# A nanobody against the helix, loop and strand of a molybdopterin-binding protein

A glycine sits just past the end of a short, acid-rich helix in this molybdopterin-binding protein from Actinomycetota, leaving a stretch of backbone with no side chain to cover it. The helix, the loop holding that glycine and a neighbouring strand formed the site for a 123-residue nanobody. Every structure and binding outcome described here was computed, not measured.

Target sequence: MERDLTIGEAAKALGVSADTLRRWDRDGRLRTVRDGRNRRRVPPDEVERLSTRPRRHETGTPLSARNSFPGVVRSVEVDGVMALVEIEAGPFLVTAAVTRDSVEEMGLAPGKPATARVKATSVMIEEGGRTG

Starting nanobody: QVQLVETGGGLVQAGGSLRLSCAASGSTSNILTMGWFRQAPGKEREFVATITTRYGNTYYADSVKGRFTISRDNGKNMVYLQMHSLKPEDTAIYYCAALAPVPGRSRYTEMYWGQGTQVTVSS

The two are predicted to dock like this:
């Protein structure tokens, strides 16, 4: 991006609401500049900085949907009644084991948009860093 | 193992309509889903729409929802893409695609592609 963005454009690029960005600006968590008409703008490098940070889901998201990873199907493998589907979601490659019927029902195919979801109760945490 | 042939492309004015057709032949009984992708000059191929073979469910890219309709002709292995309210941004080569298991290659699926049909929307 070669120019500073409006709040609306930046919100779209970051996958958050415009109200969220205004709140971040009020909280000092968003760097903004003013254009020649004194309108609030978000520099492209600030959008990039925020794009690489993890985000929490918005208030009101059901617990079962909190960990959603929008992406694109990279591959589909089927074996009898089961299938493995890889979803490329930003920097992550998420593998889902689903039924073959699910693949056929949802129309999963390489290149199709799909969202990987995992319940909060199913997320495992490993301790950080051991040198190798 | 699956052959796909698109027809129906052409030149149309903005706001106009066009209907694309895709005929599937070969080992068509194992096709899991069929759909349309498109590639504009200088861009990567992008998803447009799918229709599932077994259940007939349809899915659309956000950019075409409400303007495009995918359908299938019962018993003829034909898939259609009805396009309305066409915009210059819809100009692209449109590819029919099918996902199917590879015969003799257990656990592998492959995307089969047609040769593409050009859609040009003039302003």
């Amino acid at each position: 991006m070669e120019r500073d963005l409006t709040i609306g454009e930046a919100a779209k690029a970051l996958g958050v609401s415009a109200d969220t960005l205004r709140r971040w600006d009020r909280d000092g968590r968003l760097r903004t500049v003013r254009d020649g008409r004194n309108r609030r703008r978000v520099p492209p490098d600030e959008v990039e900085r925020l794009s690489t940070r993890p985000r929490r889901h918005e208030t009101g998201t059901p617990l079962s949907a909190r960990n959603s990873f929008p992406g694109v199907v990279r591959s589909v493998e089927v074996d009898g009644v089961m299938a493995l589907v890889e979803i490329e979601a930003g920097p992550f490659l998420v593998t889902a084991a689903v039924t073959r019927d699910s693949v056929e029902e949802m129309g999963l195919a390489p290149g199709k948009p799909a969202t990987a979801r995992v319940k909060a109760t199913s997320v495992m945490i490993e301790e950080g860093g051991r040198t190798g | 193992q699956v052959q796909l042939v698109e027809t129906g492309g052409g030149l149309v004015q903005a706001g106009g309509s066009l209907r694309l057709s895709c005929a599937a032949s070969g080992s068509t009984s194992n096709i899991l889903t069929m759909g349309w992708f498109r590639q504009a000059p200088g861009k990567e191929r992008e998803f447009v729409a799918t229709i599932t073979t077994r259940y007939g469910n349809t899915y659309y890219a956000d950019s075409v929802k409400g303007r495009f309709t995918i359908s299938r002709d019962n018993g003829k292995n034909m898939v259609y893409l009805q396009m309305h309210s066409l915009k210059p941004e819809d100009t692209a080569i449109y590819y029919c695609a099918a996902l199917a298991p590879v015969p003799g290659r257990s656990r592998y699926t492959e995307m089969y592609w047609g040769q593409g049909t050009q859609v040009t929307v003039s302003s």

Residues are numbered sequentially along each chain, without an antibody numbering scheme. In the starting model, the nanobody's CDR1 and CDR2 faced the target's helix (Arg100 to Met106) and the following Gly107. CDR3 reached the target's loop at Ala109 and Pro110 and its strand from Val76 to Asp79. Each mutant carried one nanobody edit and was compared with the incumbent, the best design up to that point.

## CDR1 and CDR2 along the helix

Introduced into CDR1, p.Leu32Phe was a predicted setback for binding. Leucine had rested against the target's Glu104, and the phenyl ring kept that contact while also reaching Val78 and Arg100. The wider reach brought no benefit, perhaps because a rigid ring fitted less comfortably than leucine.

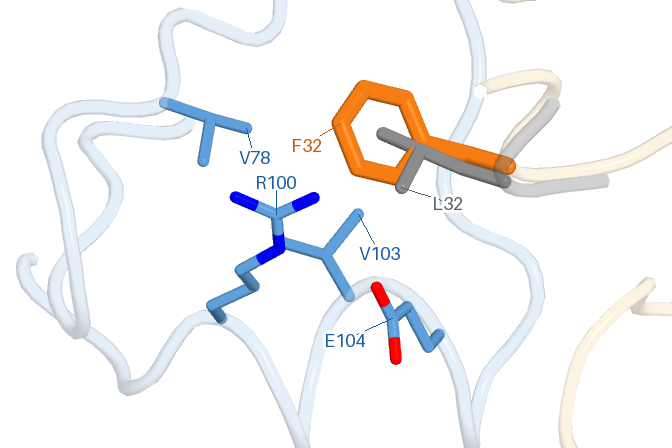
The p.Leu32Phe edit beside the target's Val78, Arg100, Val103 and Glu104, with the old side chain gray, the new one orange and target residues blue. Throughout, dashed lines are the polar contacts of just the one model drawn; the discussion ignores those that don't recur across predictions.

Against the incumbent, p.Tyr55Lys in CDR2 was predicted to leave binding about the same. Tyrosine had lain across the target's Glu104 and Glu105. Lysine touched only Glu105 but formed a salt bridge with it, so the charge pairing may have offset the lost ring contact. Tyr55 stayed.

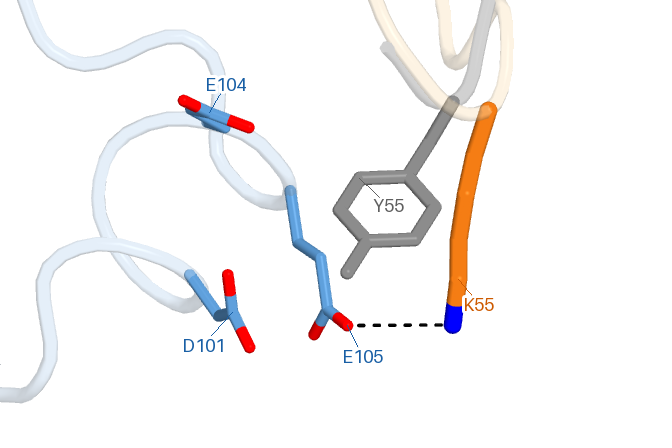
The p.Tyr55Lys edit with the target's Asp101, Glu104 and Glu105.

The CDR1 edit p.Thr33Ser was computed to be roughly binding-neutral. Threonine had sat against the target's Gly107, whereas serine, a methyl group smaller, only grazed Ala109. Elsewhere, the nanobody's Thr109 gained a backbone hydrogen bond to the target's Glu77. The Gly107 contact seemed dispensable, but the incumbent was kept.

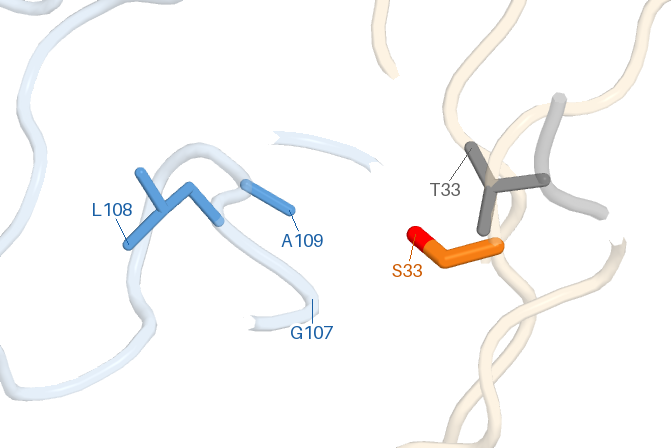
The p.Thr33Ser edit near the target's Gly107, Leu108 and Ala109.

Between the incumbent and the CDR2 mutant p.Arg54Ser, the better predicted binder was the incumbent. Arginine had leaned on the target's Glu104 and formed salt bridges with both it and Asp101. Serine offered just a hydrogen bond to Glu104. Although the nanobody's Arg107 gained a main-chain hydrogen bond with the target's Val78, that apparently could not replace a positive charge beside the acidic helix.

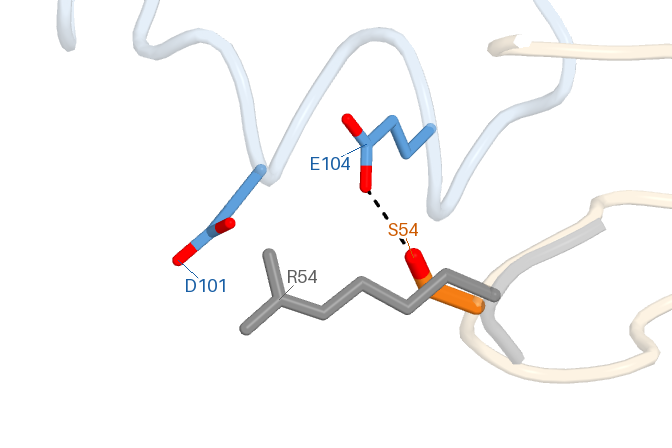
The p.Arg54Ser edit facing the target's Asp101 and Glu104.

In CDR1, p.Thr33Ile set predicted binding back. Isoleucine extended threonine's contact with the target's Gly107 to Leu108 and Ala109, and the nanobody's Tyr59 now met Gly107 too. A larger, wholly nonpolar side chain may have crowded the loop's backbone, whose polar groups it could not satisfy.

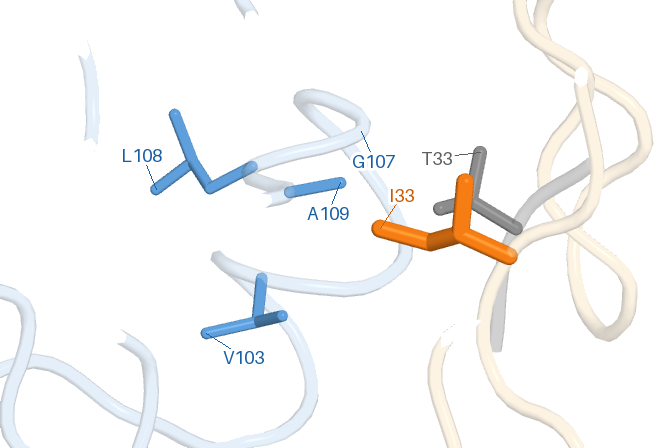
The p.Thr33Ile edit with the target's Val103, Gly107, Leu108 and Ala109.

Compared with the incumbent, p.Thr33Arg was predicted to make a far poorer binder. Where threonine had met the target's Gly107, arginine could not be placed reliably. Taken with serine and isoleucine, this suggested that position 33 had room to shrink but little room to grow.

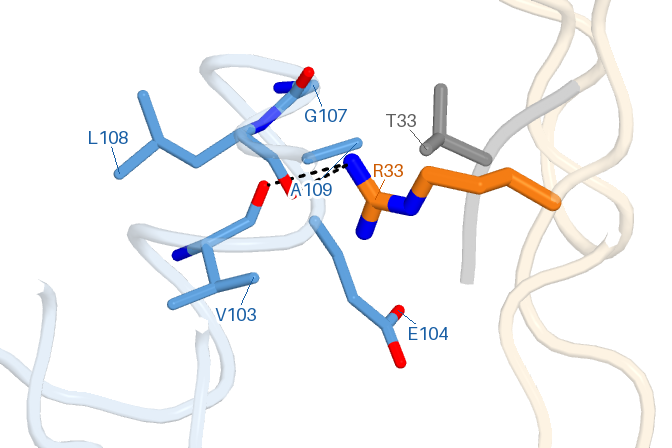
The p.Thr33Arg edit near the target's Val103, Glu104 and Gly107 to Ala109.

## The glycine loop and its surroundings

The CDR2 edit p.Thr50Tyr was a large loss for predicted binding. Threonine had only brushed the target's Gly107 and Lys112, and with tyrosine the model settled on no dependable arrangement. The gap there was probably too small for an aromatic ring.

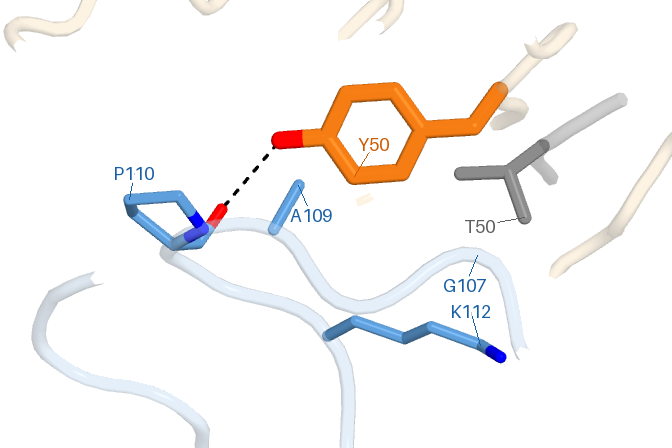
The p.Thr50Tyr edit with the target's Gly107, Ala109, Pro110 and Lys112.

Of the incumbent and the CDR3 mutant p.Glu110Arg, the predictions preferred the incumbent. Neither side chain made lasting contact with the target, though the neighbouring Met111 of the nanobody lost touch with the target's Ala109. The charge reversal may have shifted CDR3, but the contacts gave no direct explanation.

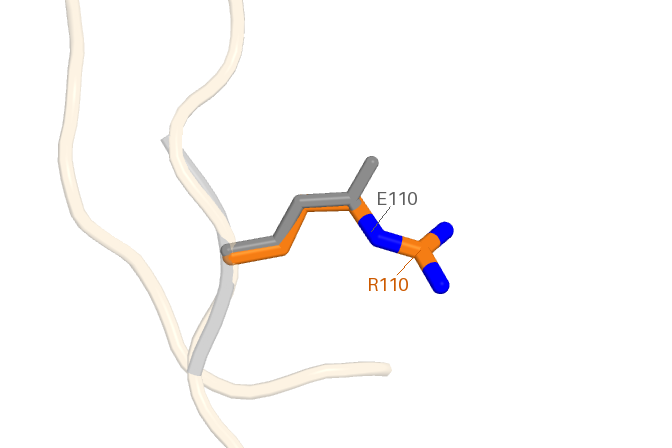
The p.Glu110Arg edit, with no target residue close enough to be drawn.

Introduced into CDR2, p.Thr50Leu was an essentially neutral change for modelled binding. Leucine turned threonine's glancing approach to the target's Gly107 and Lys112 into proper contact, while the nanobody's Thr33 lost its own contact with Gly107. The gap evidently admitted leucine, unlike tyrosine, but filling it may only have traded one contact for another. Thr50 was retained.

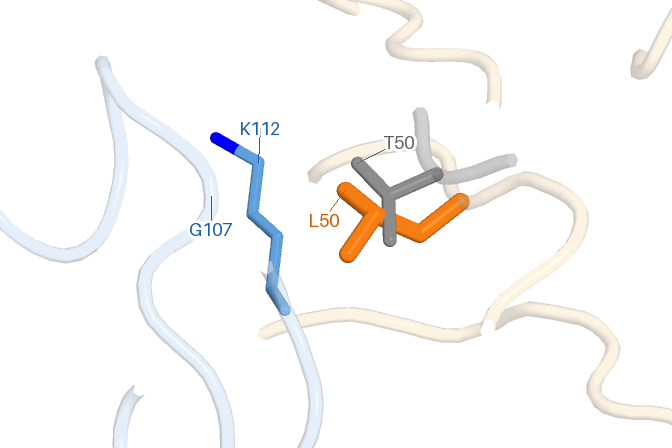
The p.Thr50Leu edit beside the target's Gly107 and Lys112.

Against the incumbent, p.Leu32Thr in CDR1 was expected to bind much more poorly. Leucine's contact with the target's Glu104 gave way to an uncertain binding geometry. Threonine is shorter, more polar and branched near the backbone. Since phenylalanine had also fallen short, the position seemed to suit a medium-sized aliphatic side chain.

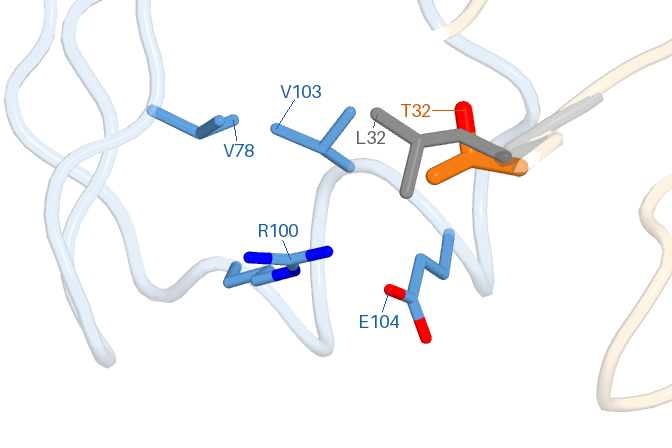
The p.Leu32Thr mutant laid onto the earlier design's pose, with the target's Val78, Arg100, Val103 and Glu104.

## CDR3 between strand and loop

The CDR3 edit p.Thr109Leu was a computed loss for binding. Threonine had hydrogen-bonded to the backbone of the target's Val76 and nestled against Val78, while leucine yielded no trustworthy placement. Exposed strand backbone tends to favor polar partners, so removing the hydroxyl was a plausible cause.

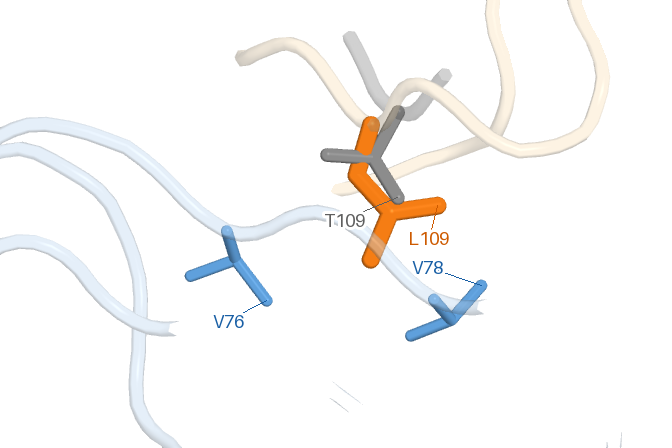
The p.Thr109Leu edit beside the target's Val76 and Val78.

Between the incumbent and p.Leu99Met, also in CDR3, the incumbent was by far the better predicted binder. Leucine had spanned the target's Val76 and Ala109, linking strand and loop. Methionine is similarly hydrophobic, yet its binding arrangement was unresolved, perhaps because a longer, floppier chain filled that space poorly.

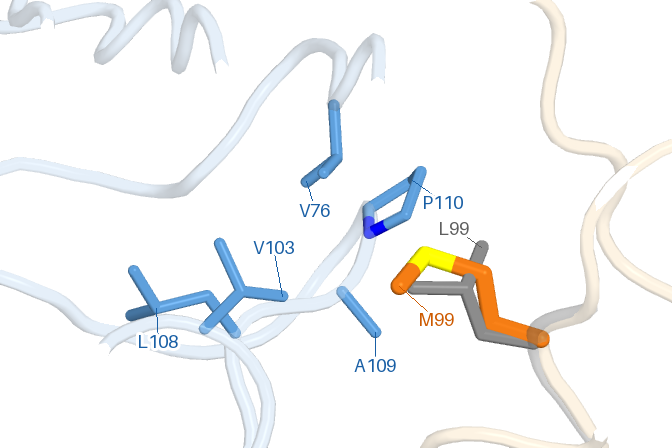
The p.Leu99Met edit among the target's Val76, Val103, Leu108, Ala109 and Pro110.

At the same position, p.Leu99Tyr was a major setback for predicted binding. Leucine's contacts with the target's Val76 and Ala109 again had no reliable replacement. Tyrosine and methionine both reach farther than leucine, which suggested a space of limited depth.

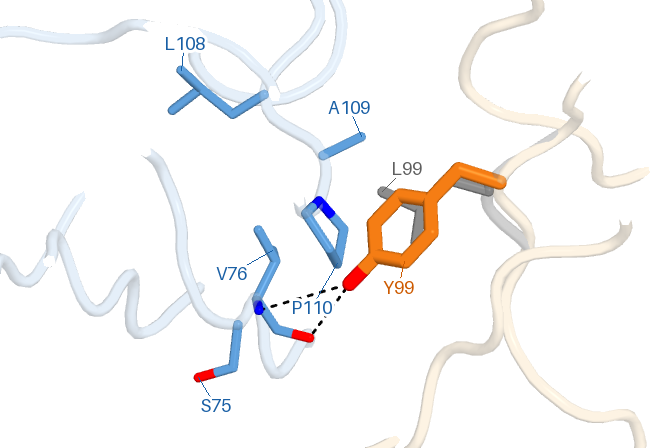
The p.Leu99Tyr edit with the target's Ser75, Val76, Leu108, Ala109 and Pro110.

## Across the site from helix to strand

Against the incumbent, p.Arg54Lys in CDR2 was predicted to give a better binder. Lysine kept arginine's salt bridge to the target's Asp101 and still lay against Glu104, though without the charge pairing there. The nanobody's Arg107 gained a main-chain hydrogen bond with the target's Val78, as it had with serine. Lysine may have succeeded by allowing that bond while retaining a positive charge. This mutant became the incumbent.

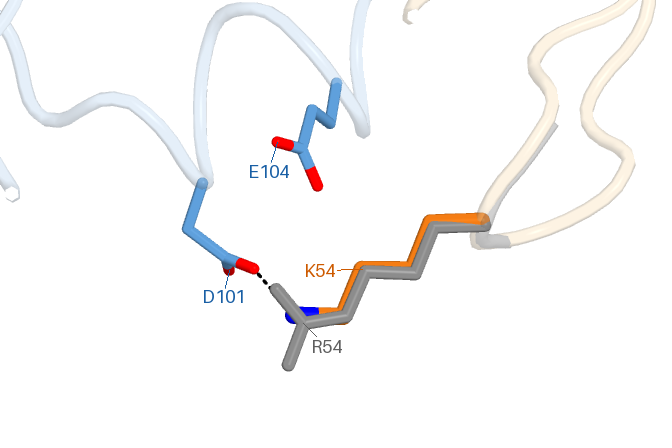
The p.Arg54Lys edit facing the target's Asp101 and Glu104.

The CDR3 edit p.Pro101Val was a gain for computed binding. Proline and valine both merely skimmed the target's Arg100, so the contacts did not explain the result. Removing proline's ring may have let CDR3 relax. Val101 was carried forward alongside Lys54.

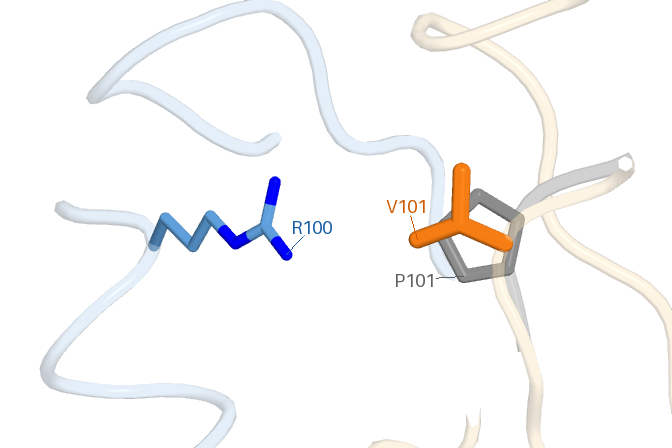
The p.Pro101Val edit near the target's Arg100.

Of the incumbent and the CDR3 mutant p.Leu99His, the better predicted binder was the mutant. Histidine preserved leucine's contacts with the target's Val76 and Ala109, added Pro110, and hydrogen-bonded to the backbone of Leu108, although the nanobody's Thr33 slipped away from Gly107. Shorter than tyrosine and more rigid than methionine, histidine seemed to fit the space while supplying a polar partner for the loop. It joined Lys54 and Val101 in the incumbent.

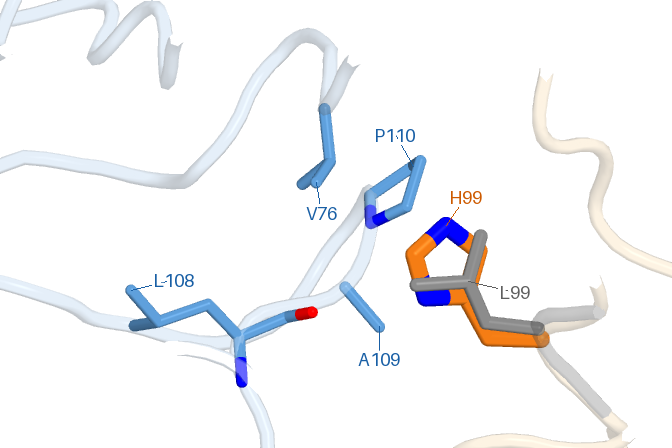
The p.Leu99His edit among the target's Val76, Leu108, Ala109 and Pro110.

Introduced into CDR3, p.Arg107His made little difference to predicted binding. Histidine kept the main-chain hydrogen bond with the target's Val78 and stayed against Asp79, exchanging arginine's salt bridge to that residue for a hydrogen bond. A polar partner for Asp79 appeared sufficient, even without a full charge. The incumbent kept Arg107.

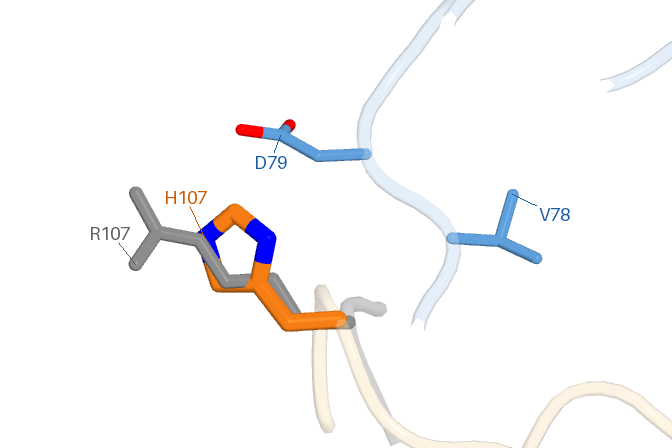
The p.Arg107His edit beside the target's Val78 and Asp79.

Compared with the incumbent, p.Thr52Leu in CDR2 was predicted to leave a far weaker binder. Threonine had sat against the target's Glu104, and with leucine the complex could not be modelled with confidence. The larger, nonpolar side chain probably lacked room so close to the end of the helix.

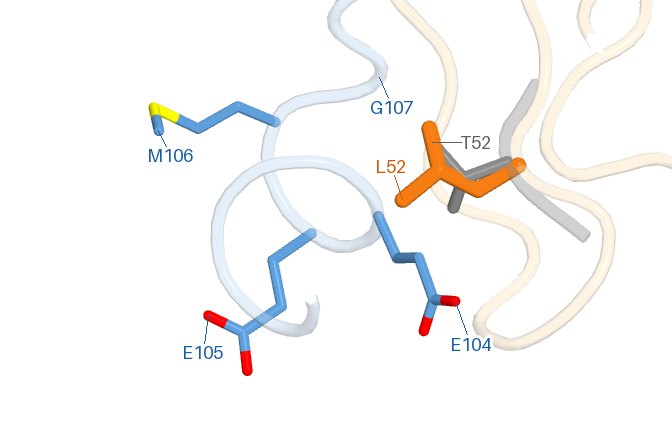
The p.Thr52Leu edit with the target's Glu104, Glu105, Met106 and Gly107.

## The interface as a whole

The best design was p.Arg54Lys/p.Leu99His/p.Pro101Val. It was predicted to bind far better than the starting nanobody, and its interface was modelled with confidence.

Final nanobody: QVQLVETGGGLVQAGGSLRLSCAASGSTSNILTMGWFRQAPGKEREFVATITTKYGNTYYADSVKGRFTISRDNGKNMVYLQMHSLKPEDTAIYYCAAHAVVPGRSRYTEMYWGQGTQVTVSS

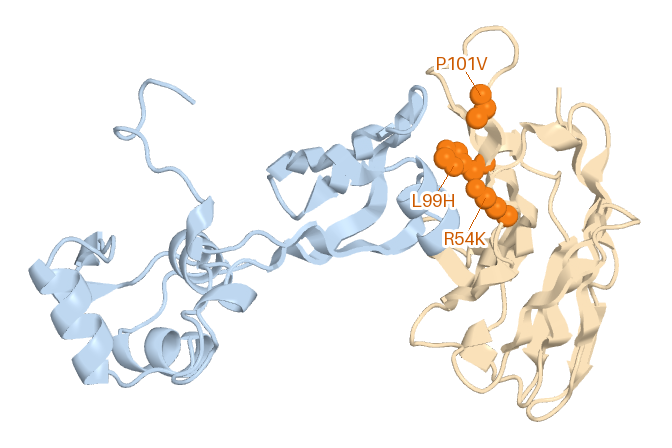
The final complex, with the target pale blue, the nanobody pale orange and the side chains that differ from the start as orange spheres.

Along the target's helix, the predictions favored a positive charge at nanobody position 54, with lysine pairing with Asp101 ahead of arginine. They also favored leucine at 32 and a compact threonine at 52, both against the target's Glu104, while 55 accepted tyrosine or lysine. The nanobody's Asn57 and Tyr59 hydrogen-bonded to the backbone of the target's Glu105, and its framework Phe37 and Phe47 covered the target's Gly111 to Pro113, though none of these was varied.

At the loop and strand, the predictions favored well-fitted polar groups that could meet the target's backbone: histidine at nanobody position 99 for Leu108, and threonine at 109 for Val76. Position 107 took arginine or histidine beside the target's Asp79. With little or no direct contact, valine was preferred to proline at 101 and glutamate to arginine at 110.

What the predictions mostly disfavored was extra bulk or length: anything tried beyond threonine's size at 33 or 52, an aromatic ring at 32 or 50, methionine or tyrosine at 99, and leucine at 109. Shrinking Leu32 to threonine or removing the charge at 54 was also predicted to weaken binding.